# Study guide: binding a mixed greasy and charged toxin surface

How can a small protein hold a surface where oily side chains sit right beside charged ones? Oily patches reward close, nonpolar packing, while charges want opposite charges or hydrogen-bonding partners. A side chain that suits one patch may be wrong a few ångströms away.

The target is a type II toxin-antitoxin system toxin of the RelE/ParE family, from Sulfurimonas. The binder is a nanobody, a single antibody domain that makes contact mainly through three loops, CDR1 to CDR3. All structures and binding outcomes here are computed, not measured in a laboratory.

Target sequence: MSFISKDSKNRALNFKSQLDNKINNLVGFPYKFKQSENHSDVNVRDMTFKGYTVTYLVENENDRISILDIYKWIDK

Starting nanobody sequence: EVQLVESGGGVVQPGGSLRLSCVASRITVSTRLMAWYRQTPGNQRDWLATILPSGSTYYADSVKGRFTVSRDNAKNTVYLQMNSLRPEDTALYYCRDIDGNYWGQGTLVTVSS

Predicted structure:
């Protein structure tokens, strides 16, 4: 059984690093992304990243973000 | 055809633990965003946790610190370790391949004294 190639491992780590950076930046700019169409609450937002959607809630204090879902956007 | 088969559900007392398993066929779990959801009657499925190909994990606040998602790549299996279970954790639990939008059939967890 061959091991996972260095390029595949690097791509997985780069994906994780980029996603974490995007999520961390939400704390500073919580309303940067549009309101989620799947929720009536203005504090529920959708961040898109590499074809995925991260749905998050802006808590009453703008220092806190709660992830509500991570899914792949499939055009409907 | 892709299949995700959950198991390990059952009846436990409050404060108890269960480990759910999700065995996959026709996909390789280590290359997919794999996730756990749960659903109570009359409600939408709630996201609980996602594990990335890198092994990194993300959790819903309601389960953070109590639930742990992991995987065994040799068995092509994703796990959900559930500790400190509460009656409100009673639900049908689903495994999902986010990339392919495939769901399992669900496994029932009942937390009751």
């Amino acid at each position: 059984m061959s091991f996972i190639s260095k390029d595949s491992k690097n791509r997985a780590l780069n994906f994780k690093s980029q996603l974490d950076n995007k999520i961390n930046n939400l704390v500073g700019f919580p309303y940067k992304f549009k309101q989620s169409e799947n929720h009536s609450d203005v504090n529920v937002r959708d961040m898109t990243f590499k074809g995925y959607t991260v749905t998050y809630l802006v808590e009453n204090e703008n220092d806190r973000i709660s992830i509500l879902d991570i899914y792949k956007w499939i055009d409907k | 055809e892709v299949q995700l088969v959950e198991s390990g559900g059952g009846v436990v007392q409050p404060g108890g633990s269960l480990r759910l398993s999700c065995v996959a066929s026709r996909i390789t779990v280590s290359t997919r965003l794999m996730a756990w959801y749960r659903q109570t009657p009359g409600n939408q499925r709630d996201w609980l946790a996602t594990i990335l190909p890198s092994g990194s994990t993300y959790y819903a606040d309601s389960v953070k610190g109590r639930f742990t998602v992991s995987r065994d790549n040799a068995k092509n299996t994703v796990y959900l370790q559930m500790n400190s279970l509460r009656p409100e954790d009673t639900a049908l639990y689903y495994c999902r391949d986010i990339d392919g939008n495939y769901w399992g059939q669900g496994t029932l967890v009942t937390v009751s004294s």

Numbering runs sequentially along each chain, so it does not follow an antibody numbering scheme. On the target, the site includes nonpolar Phe15, Ile67, Leu68 and Ile70, aromatic Tyr52 and Tyr71, and positively charged Lys16, Arg64, Lys72 and Lys76. Each question below changes two binder residues in the best design so far.

## Ser56 to Glu and Ile98 to Val

Ser56 is in CDR2 and Ile98 in CDR3. What happens when the first gains a negative charge and the second loses a little nonpolar bulk?

Result: This mutant is a better predicted binder, and both mutations are carried forward. Ser56 packs against the target's Lys16; Glu56 keeps that contact and adds a hydrogen bond to Asn14. Val98 still packs on Tyr52 and Tyr71 but gives up Lys72. A negative side chain plausibly suits the neighborhood of Lys16, though the pair does not show which mutation helps.

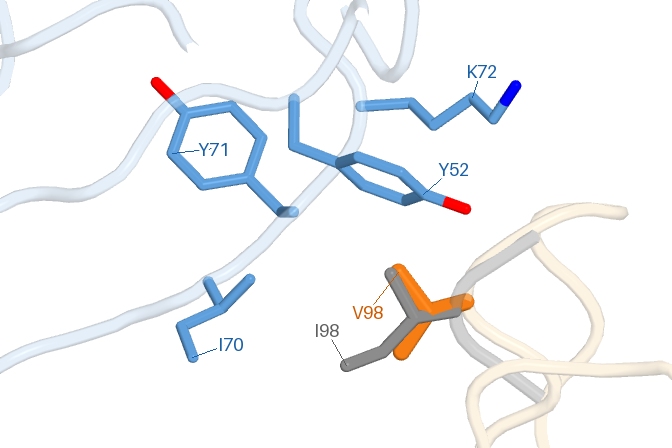
Close-up of Ile98 to Val, with the old side chain in gray, the new one in orange and the target's Tyr52, Ile70, Tyr71 and Lys72 in blue. Dashes in these pictures mark polar contacts in a single prediction; a bond that most other predictions lack is treated as absent in the text.

## Leu33 to Tyr and Tyr58 to Val

Leu33 is in CDR1 and Tyr58 in CDR2. Can an aromatic ring be added at one position and removed at the other?

Result: The mutant is a far poorer predicted binder, so neither mutation is kept. Leu33 packs on the target's Tyr52. Tyr58 packs on Lys16, Leu19, Asp20, Ile67 and Ile70, with hydrogen bonds to Asp20 and the backbone of Lys16. The model gives no dependable placement for the mutant, so its new contacts cannot be read. One possible reason is that Tyr33 is too bulky for the space Leu33 fills.

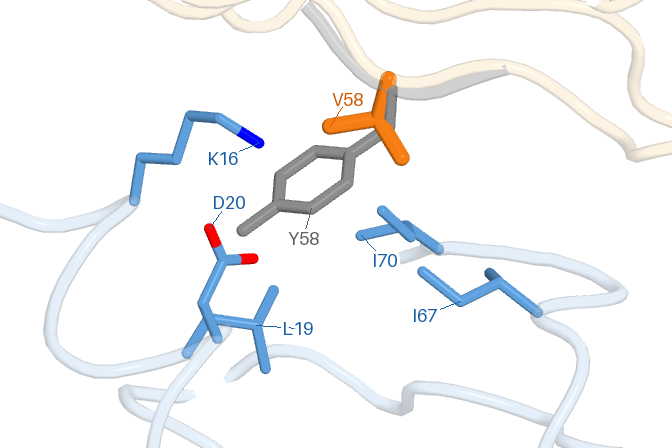
Close-up of Tyr58 to Val, laid onto the earlier design's pose, with the target's Lys16, Leu19, Asp20, Ile67 and Ile70.

## Leu33 to Val and Tyr58 to Arg

Here Leu33 is trimmed to a smaller nonpolar residue, while Tyr58 becomes long and positively charged. Does the pair suit the site?

Result: It is far less likely to bind, by the model, and the best design so far is unchanged. The contacts at stake are again Leu33 on Tyr52 and the broad Tyr58 footprint around Lys16 and Ile70. No trustworthy pose shows what replaces them. Arg58 would bring a positive charge close to the target's Lys16, a likely source of repulsion.

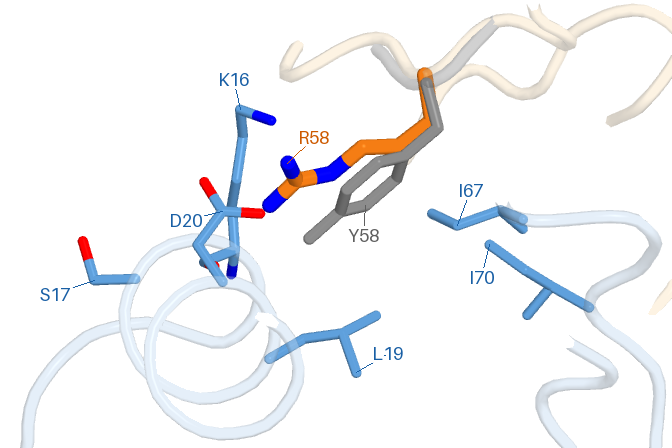
Close-up of Tyr58 to Arg, laid onto the earlier design's pose, with the target's Lys16, Ser17, Leu19, Asp20, Ile67 and Ile70.

## Thr50 to Glu and Asn101 to Ser

Thr50 lies in CDR2 and Asn101 in CDR3. What follows from adding a negative charge at one and shortening the other?

Result: The mutant is a much poorer predicted binder and is set aside. Thr50 makes only slight contact with the target's Ile70, and Asn101 packs on Asp75. The mutant's own contacts remain unknown for want of a reliable pose. Placing a charged Glu50 near nonpolar Ile70 may be costly, but the shorter Ser101 could also contribute.

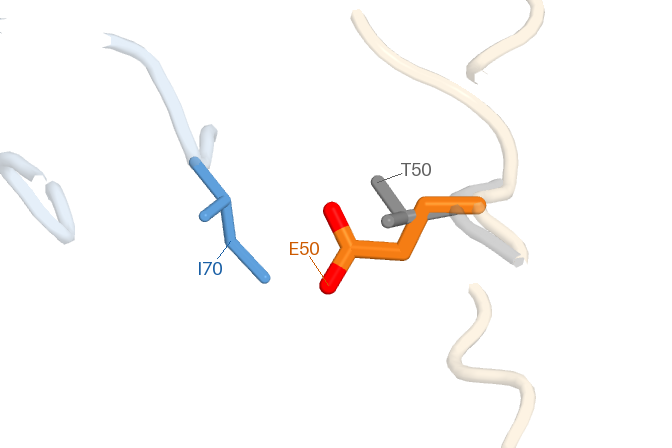
Close-up of Thr50 to Glu, laid onto the earlier design's pose, with the target's Ile70.

## Leu33 to Glu and Leu52 to Ser

Two nonpolar residues, one in CDR1 and one in CDR2, become polar. Can the interface accept that?

Result: By the model, this mutant is far less likely to bind, and both leucines stay. Leu33 packs on the target's Tyr52, and Leu52 packs on Phe15 and Lys16. The model cannot place the mutant with confidence. The likely problem is that both mutations replace nonpolar surface with polar groups next to aromatic neighbors.

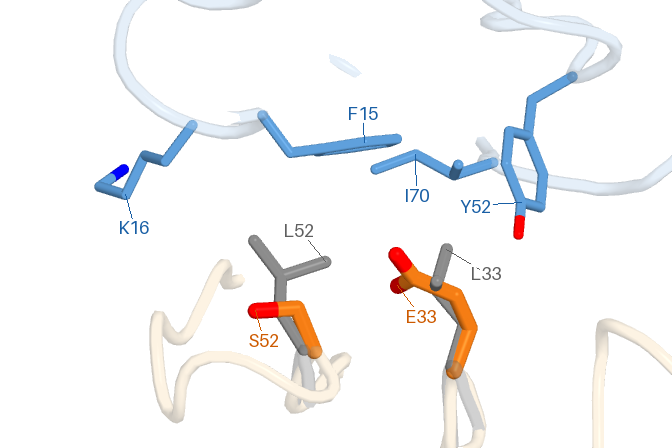
Close-up of Leu33 to Glu and Leu52 to Ser, laid onto the earlier design's pose, with the target's Phe15, Lys16, Tyr52 and Ile70.

## Leu33 to Met and Thr57 to Val

Met33 remains nonpolar but is more flexible, and Val57 replaces a polar CDR2 residue with a nonpolar one. How do they fare together?

Result: The mutant is about as good a predicted binder as before, so the best design so far stays in place. Met33 keeps Tyr52 and adds packing on Phe15, while the binder's Trp47 gains Ile70. Against that, residue 57 loses its backbone hydrogen bond to Lys16 and now makes little contact there. These gains and losses may roughly cancel.

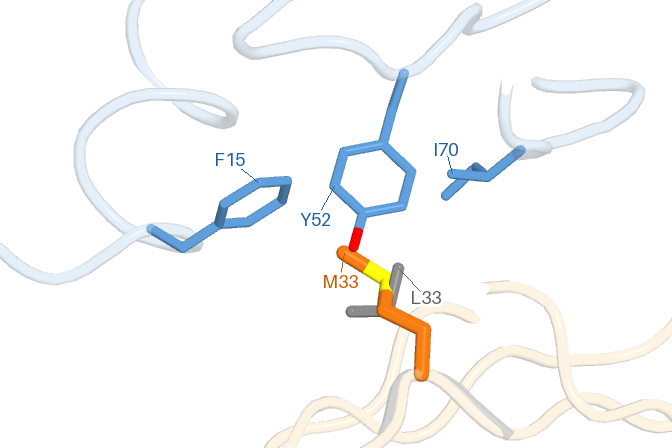
Close-up of Leu33 to Met, with the target's Phe15, Tyr52 and Ile70.

## Leu33 to Val and Tyr58 to Phe

Phe58 keeps an aromatic ring but lacks the hydroxyl of Tyr, while Val33 is smaller than Leu. Is that a gentle enough change?

Result: No; the mutant is a far poorer predicted binder and is not adopted. Val33 still packs on Tyr52. Phe58 still touches Lys16, Leu19 and Ile70 and adds Phe15, but loses Asp20, Ile67 and both hydrogen bonds. Elsewhere, Glu56 gains a hydrogen bond to the backbone of Lys16, while Leu52 no longer packs on Lys16. These mixed contacts do not explain so large a fall.

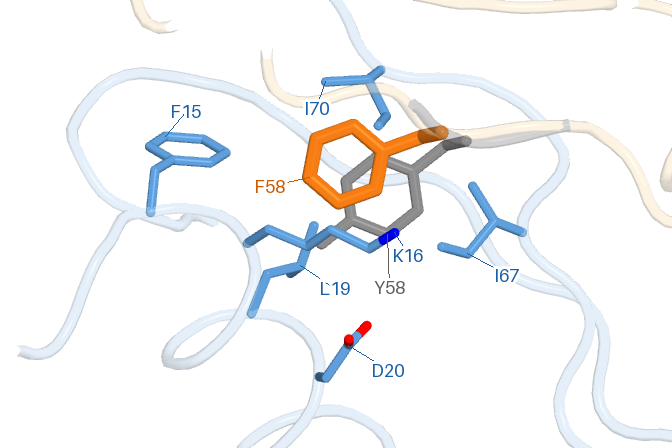
Close-up of Tyr58 to Phe, with the target's Phe15, Lys16, Leu19, Asp20, Ile67 and Ile70.

## Leu33 to Val and Thr57 to Arg

Val33 appears again, now beside a CDR2 mutation from a small polar residue to a long positive one. What does the model predict?

Result: A far poorer binder, so Leu33 and Thr57 remain. Before the change, Leu33 packs on Tyr52 and the backbone of Thr57 hydrogen-bonds to Lys16. Afterward, no pose is firm enough to interpret. Repulsion between Arg57 and the target's Lys16 is a reasonable inference, though Val33 may share the blame.

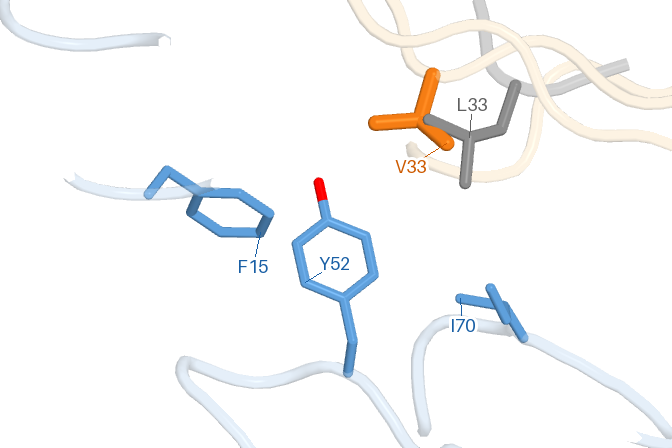
Close-up of Leu33 to Val, with the target's Phe15, Tyr52 and Ile70.

## Leu52 to Phe and Glu56 to His

Both residues sit in CDR2. Can a larger aromatic residue replace Leu52 while Glu56 gives up its full negative charge?

Result: The mutant is much less likely to bind, by the model, and is dropped. Leu52 packs on Phe15 and Lys16; Glu56 packs on Lys16 and hydrogen-bonds to Asn14. What the new residues touch is unclear, since the mutant's placement is unreliable. Losing a negative charge beside Lys16 could hurt, but Phe52 changes at the same time.

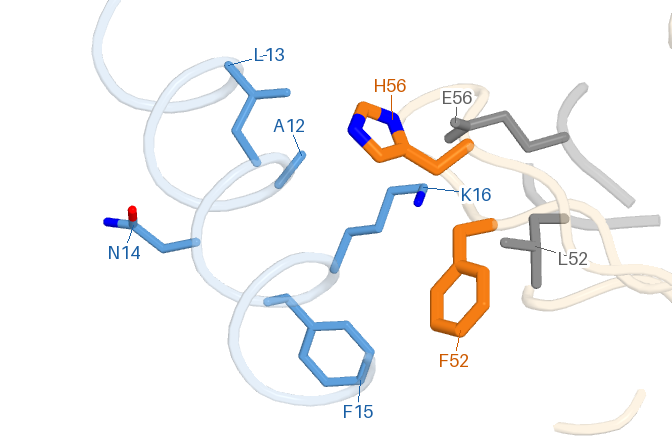
Close-up of Leu52 to Phe and Glu56 to His, with the target's Ala12, Leu13, Asn14, Phe15 and Lys16.

## Leu52 to Ile and Arg96 to Lys

Ile52 has the same nonpolar character as Leu in a different shape, and Lys96, in CDR3, keeps a positive charge. Are such conservative swaps neutral?

Result: Not here: the mutant is a poorer predicted binder, though not drastically so, and is not carried forward. Ile52 still packs on Phe15 and Lys16. Arg96 forms a salt bridge with the target's Asp75, whereas Lys96 only grazes Tyr71. Trp47 gains Ile70, but hydrogen bonds from Glu56, Thr57 and Tyr58 disappear. This net loss of polar contacts may explain the drop.

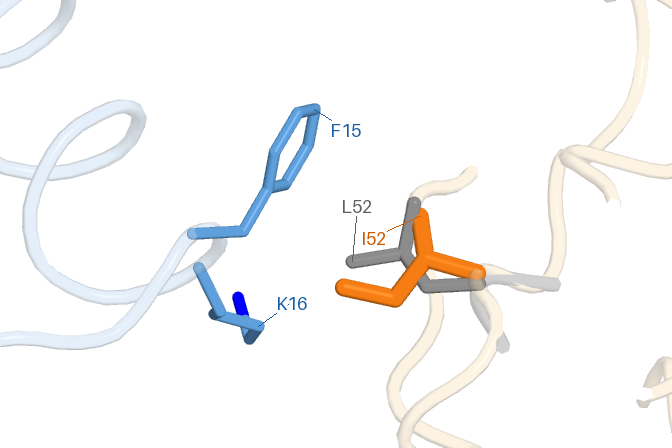
Close-up of Leu52 to Ile, with the target's Phe15 and Lys16.

## Leu33 to Met and Leu52 to Phe

Two nonpolar residues are exchanged for other nonpolar residues, one in CDR1 and one in CDR2. Does preserving that character preserve binding?

Result: The model says no: this is a far poorer predicted binder, and both leucines stay. Yet Met33 packs on Phe15 as well as Tyr52, Phe52 touches the same Phe15 and Lys16 as Leu52, and Tyr58 adds Ile23. Only the Thr57 backbone hydrogen bond to Lys16 is lost. The contact list does not account for the size of the decline.

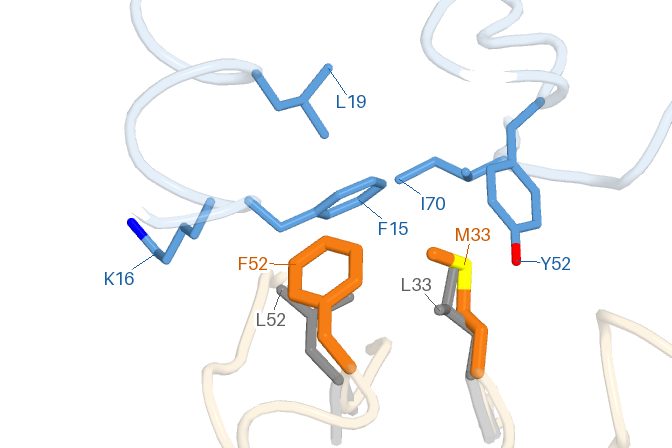
Close-up of Leu33 to Met and Leu52 to Phe, with the target's Phe15, Lys16, Leu19, Tyr52 and Ile70.

## Val98 to Thr and Asp99 to Ser

These CDR3 neighbors change together: Thr98 is more polar than Val, and Ser99 is smaller than Asp and uncharged. Can the loop absorb both?

Result: The mutant is a far poorer predicted binder, so the loop is left alone. Val98 packs on Tyr52 and Tyr71, while Asp99 packs on Tyr52 and hydrogen-bonds to it. No confident structure reveals the replacements. Adding polarity at 98, against two aromatic residues, may weaken the packing, but the Asp99 mutation is not separated from it.

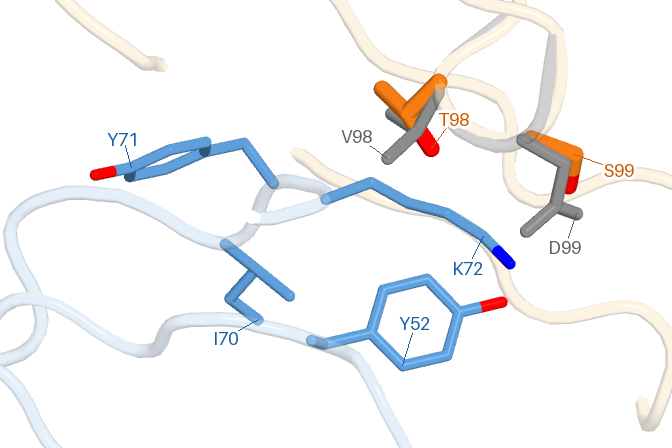
Close-up of Val98 to Thr and Asp99 to Ser, laid onto the earlier design's pose, with the target's Tyr52, Ile70, Tyr71 and Lys72.

## Tyr58 to Arg and Asn101 to Gln

Arg58 returns with a different partner: Gln101, which keeps the amide group of Asn on a longer side chain. Does the new company change the outcome?

Result: It does not; the mutant is again far less likely to bind, by the model, and neither mutation is kept. Tyr58's packing and hydrogen bonds around Lys16 and Asp20 are at risk, as is Asn101's packing on Asp75. The mutant has no dependable pose. Positive Arg58 near positive Lys16 remains a plausible difficulty.

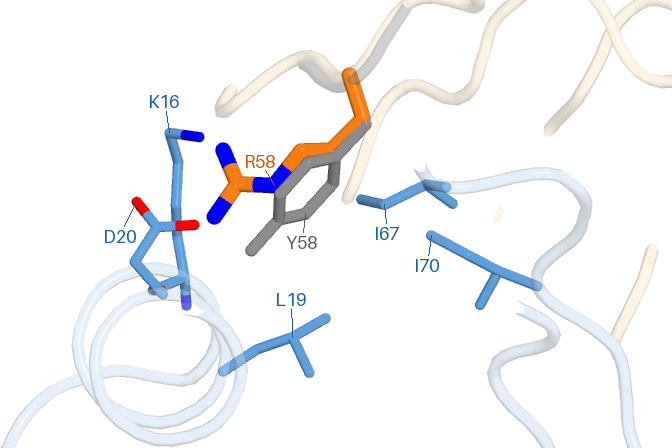
Close-up of Tyr58 to Arg, laid onto the earlier design's pose, with the target's Lys16, Leu19, Asp20, Ile67 and Ile70.

## Ser54 to Arg and Glu56 to Ser

In CDR2, a positive charge appears at position 54, while position 56 returns to its starting residue. What is the combined effect?

Result: The mutant is a far poorer predicted binder, and Ser54 and Glu56 stay. Ser54 has no steady contact with the target, but Glu56 packs on Lys16 and hydrogen-bonds to Asn14. The mutant's arrangement cannot be read reliably. Together the mutations make this part of the loop more positive, which may be unfavorable near Lys16.

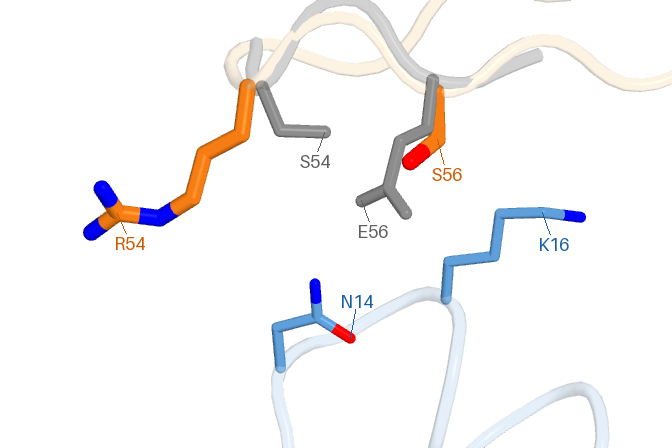
Close-up of Ser54 to Arg and Glu56 to Ser, laid onto the earlier design's pose, with the target's Asn14 and Lys16.

## Tyr58 to Thr and Arg96 to Tyr

Position 58 in CDR2 shrinks to a small polar residue, while position 96 in CDR3 trades a positive charge for an aromatic ring. Is this a good exchange?

Result: Yes, by the model: the mutant is a better predicted binder, and both mutations join the best design so far. Thr58 retains only faint contact with Ile67 and Ile70. Arg96's salt bridge with Asp75 goes, and Tyr96 packs on Lys76 instead. Trp47 gains Ile70, and the backbones of Val98 and Asp99 gain hydrogen bonds to Trp73. These CDR3 gains may outweigh the CDR2 losses, but the two mutations are not isolated.

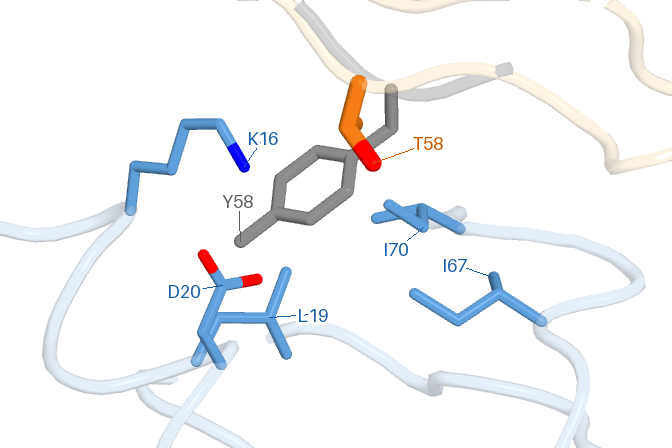
Close-up of Tyr58 to Thr, with the target's Lys16, Leu19, Asp20, Ile67 and Ile70.

## Thr57 to Ser and Asp99 to Glu

Ser57 is slightly smaller than Thr, and Glu99 keeps Asp's negative charge on a longer side chain. Are these small steps tolerated?

Result: The mutant is a far poorer predicted binder and is rejected. Thr57 now has only a marginal contact with Lys16. Asp99 packs on Tyr52, hydrogen-bonds to it, and makes a backbone hydrogen bond to Trp73. With no reliable mutant pose, the cause stays uncertain; the extra length of Glu99 may not fit.

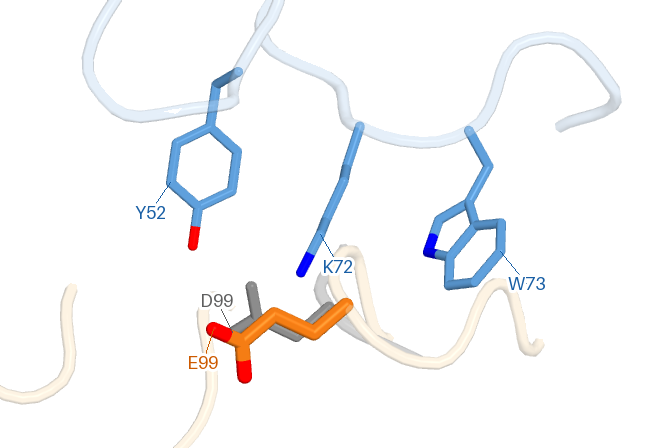
Close-up of Asp99 to Glu, laid onto the earlier design's pose, with the target's Tyr52, Lys72 and Trp73.

## Leu33 to Met and Asp99 to Ser

Met33 and Ser99 have each appeared before with other partners. What happens when they meet?

Result: By the model, the mutant is far less likely to bind, so Leu33 and Asp99 remain. Both original residues pack on the target's Tyr52, and Asp99 also hydrogen-bonds to it. The mutant's contacts cannot be assigned with confidence. Ser99, smaller and uncharged, may be a weak substitute for Asp, although Met33 is not ruled out as a cause.

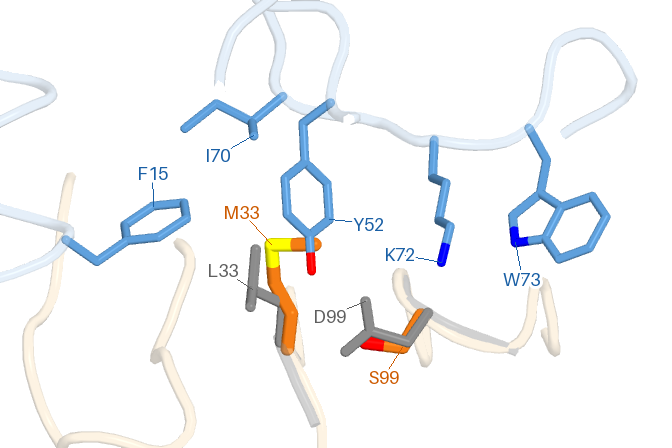
Close-up of Leu33 to Met and Asp99 to Ser, laid onto the earlier design's pose, with the target's Phe15, Tyr52, Ile70, Lys72 and Trp73.

## Leu52 to Phe and Glu56 to Lys

Phe52 returns, this time with a charge reversal at position 56. Can CDR2 accommodate the pair?

Result: The mutant is a far poorer predicted binder, and the best design so far is unchanged. The original Leu52 packs on Phe15 and Lys16, while Glu56 packs on Lys16 and hydrogen-bonds to Asn14. No credible pose shows the new contacts. Lys56 would set one positive charge near another at Lys16, a probable cost.

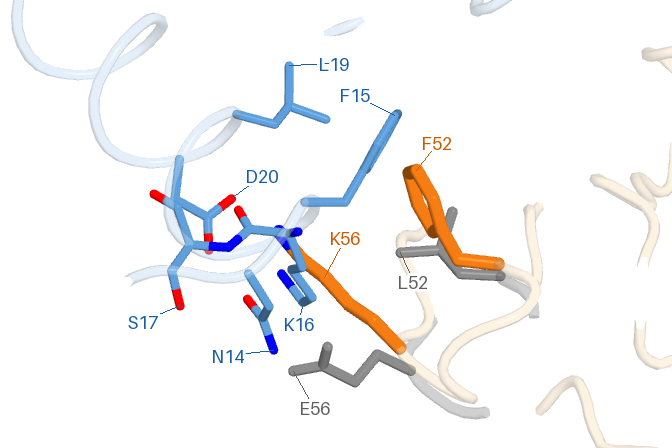
Close-up of Leu52 to Phe and Glu56 to Lys, laid onto the earlier design's pose, with the target's Asn14, Phe15, Lys16, Ser17, Leu19 and Asp20.

## The final design

The overall best design carries four mutations: Ser56 to Glu, Tyr58 to Thr, Arg96 to Tyr and Ile98 to Val. It is a far better predicted binder than the starting nanobody, and the model is confident in its interface.

Final nanobody sequence: EVQLVESGGGVVQPGGSLRLSCVASRITVSTRLMAWYRQTPGNQRDWLATILPSGETTYADSVKGRFTVSRDNAKNTVYLQMNSLRPEDTALYYCYDVDGNYWGQGTLVTVSS

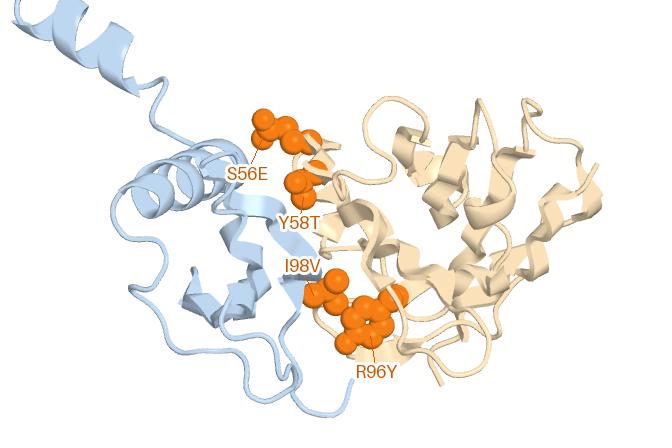
The whole final complex, with the target in pale blue, the binder in pale orange and the side chains that differ from the start as orange spheres.

## What this target wants from a binder

The predictions favor a nonpolar core. Leu33 packs on the target's Tyr52, Leu52 on Phe15 and Lys16, and Val98 on Tyr52 and Tyr71. Framework Trp47 covers Ile67 to Ile70. Met33 holds level in one pairing but accompanies large losses in two others. Phe52 fares badly with three different partners, so nonpolar character alone is not enough there.

Around that core, the predictions favor well-placed polar groups. Glu56 suits the area near Lys16 and Asn14; His, Ser and Lys there all appear in much poorer mutants, always with a second mutation. Asp99 engages Tyr52, and neither Ser nor Glu replaces it successfully in the pairs tried. Framework Asp61 forms a salt bridge with Arg64, and Tyr37 hydrogen-bonds to Asp69, but neither is tested by mutation.

Two positions call for caution. At 58, Thr succeeds alongside Tyr96, while Val, Phe and Arg fail in other pairings. At 96, Tyr packs on Lys76 in the final design, but its separate contribution is unknown.

What to avoid, on these predictions, is added positive charge near Lys16, polar replacements in the nonpolar core, and the assumption that a similar side chain will fit equally well.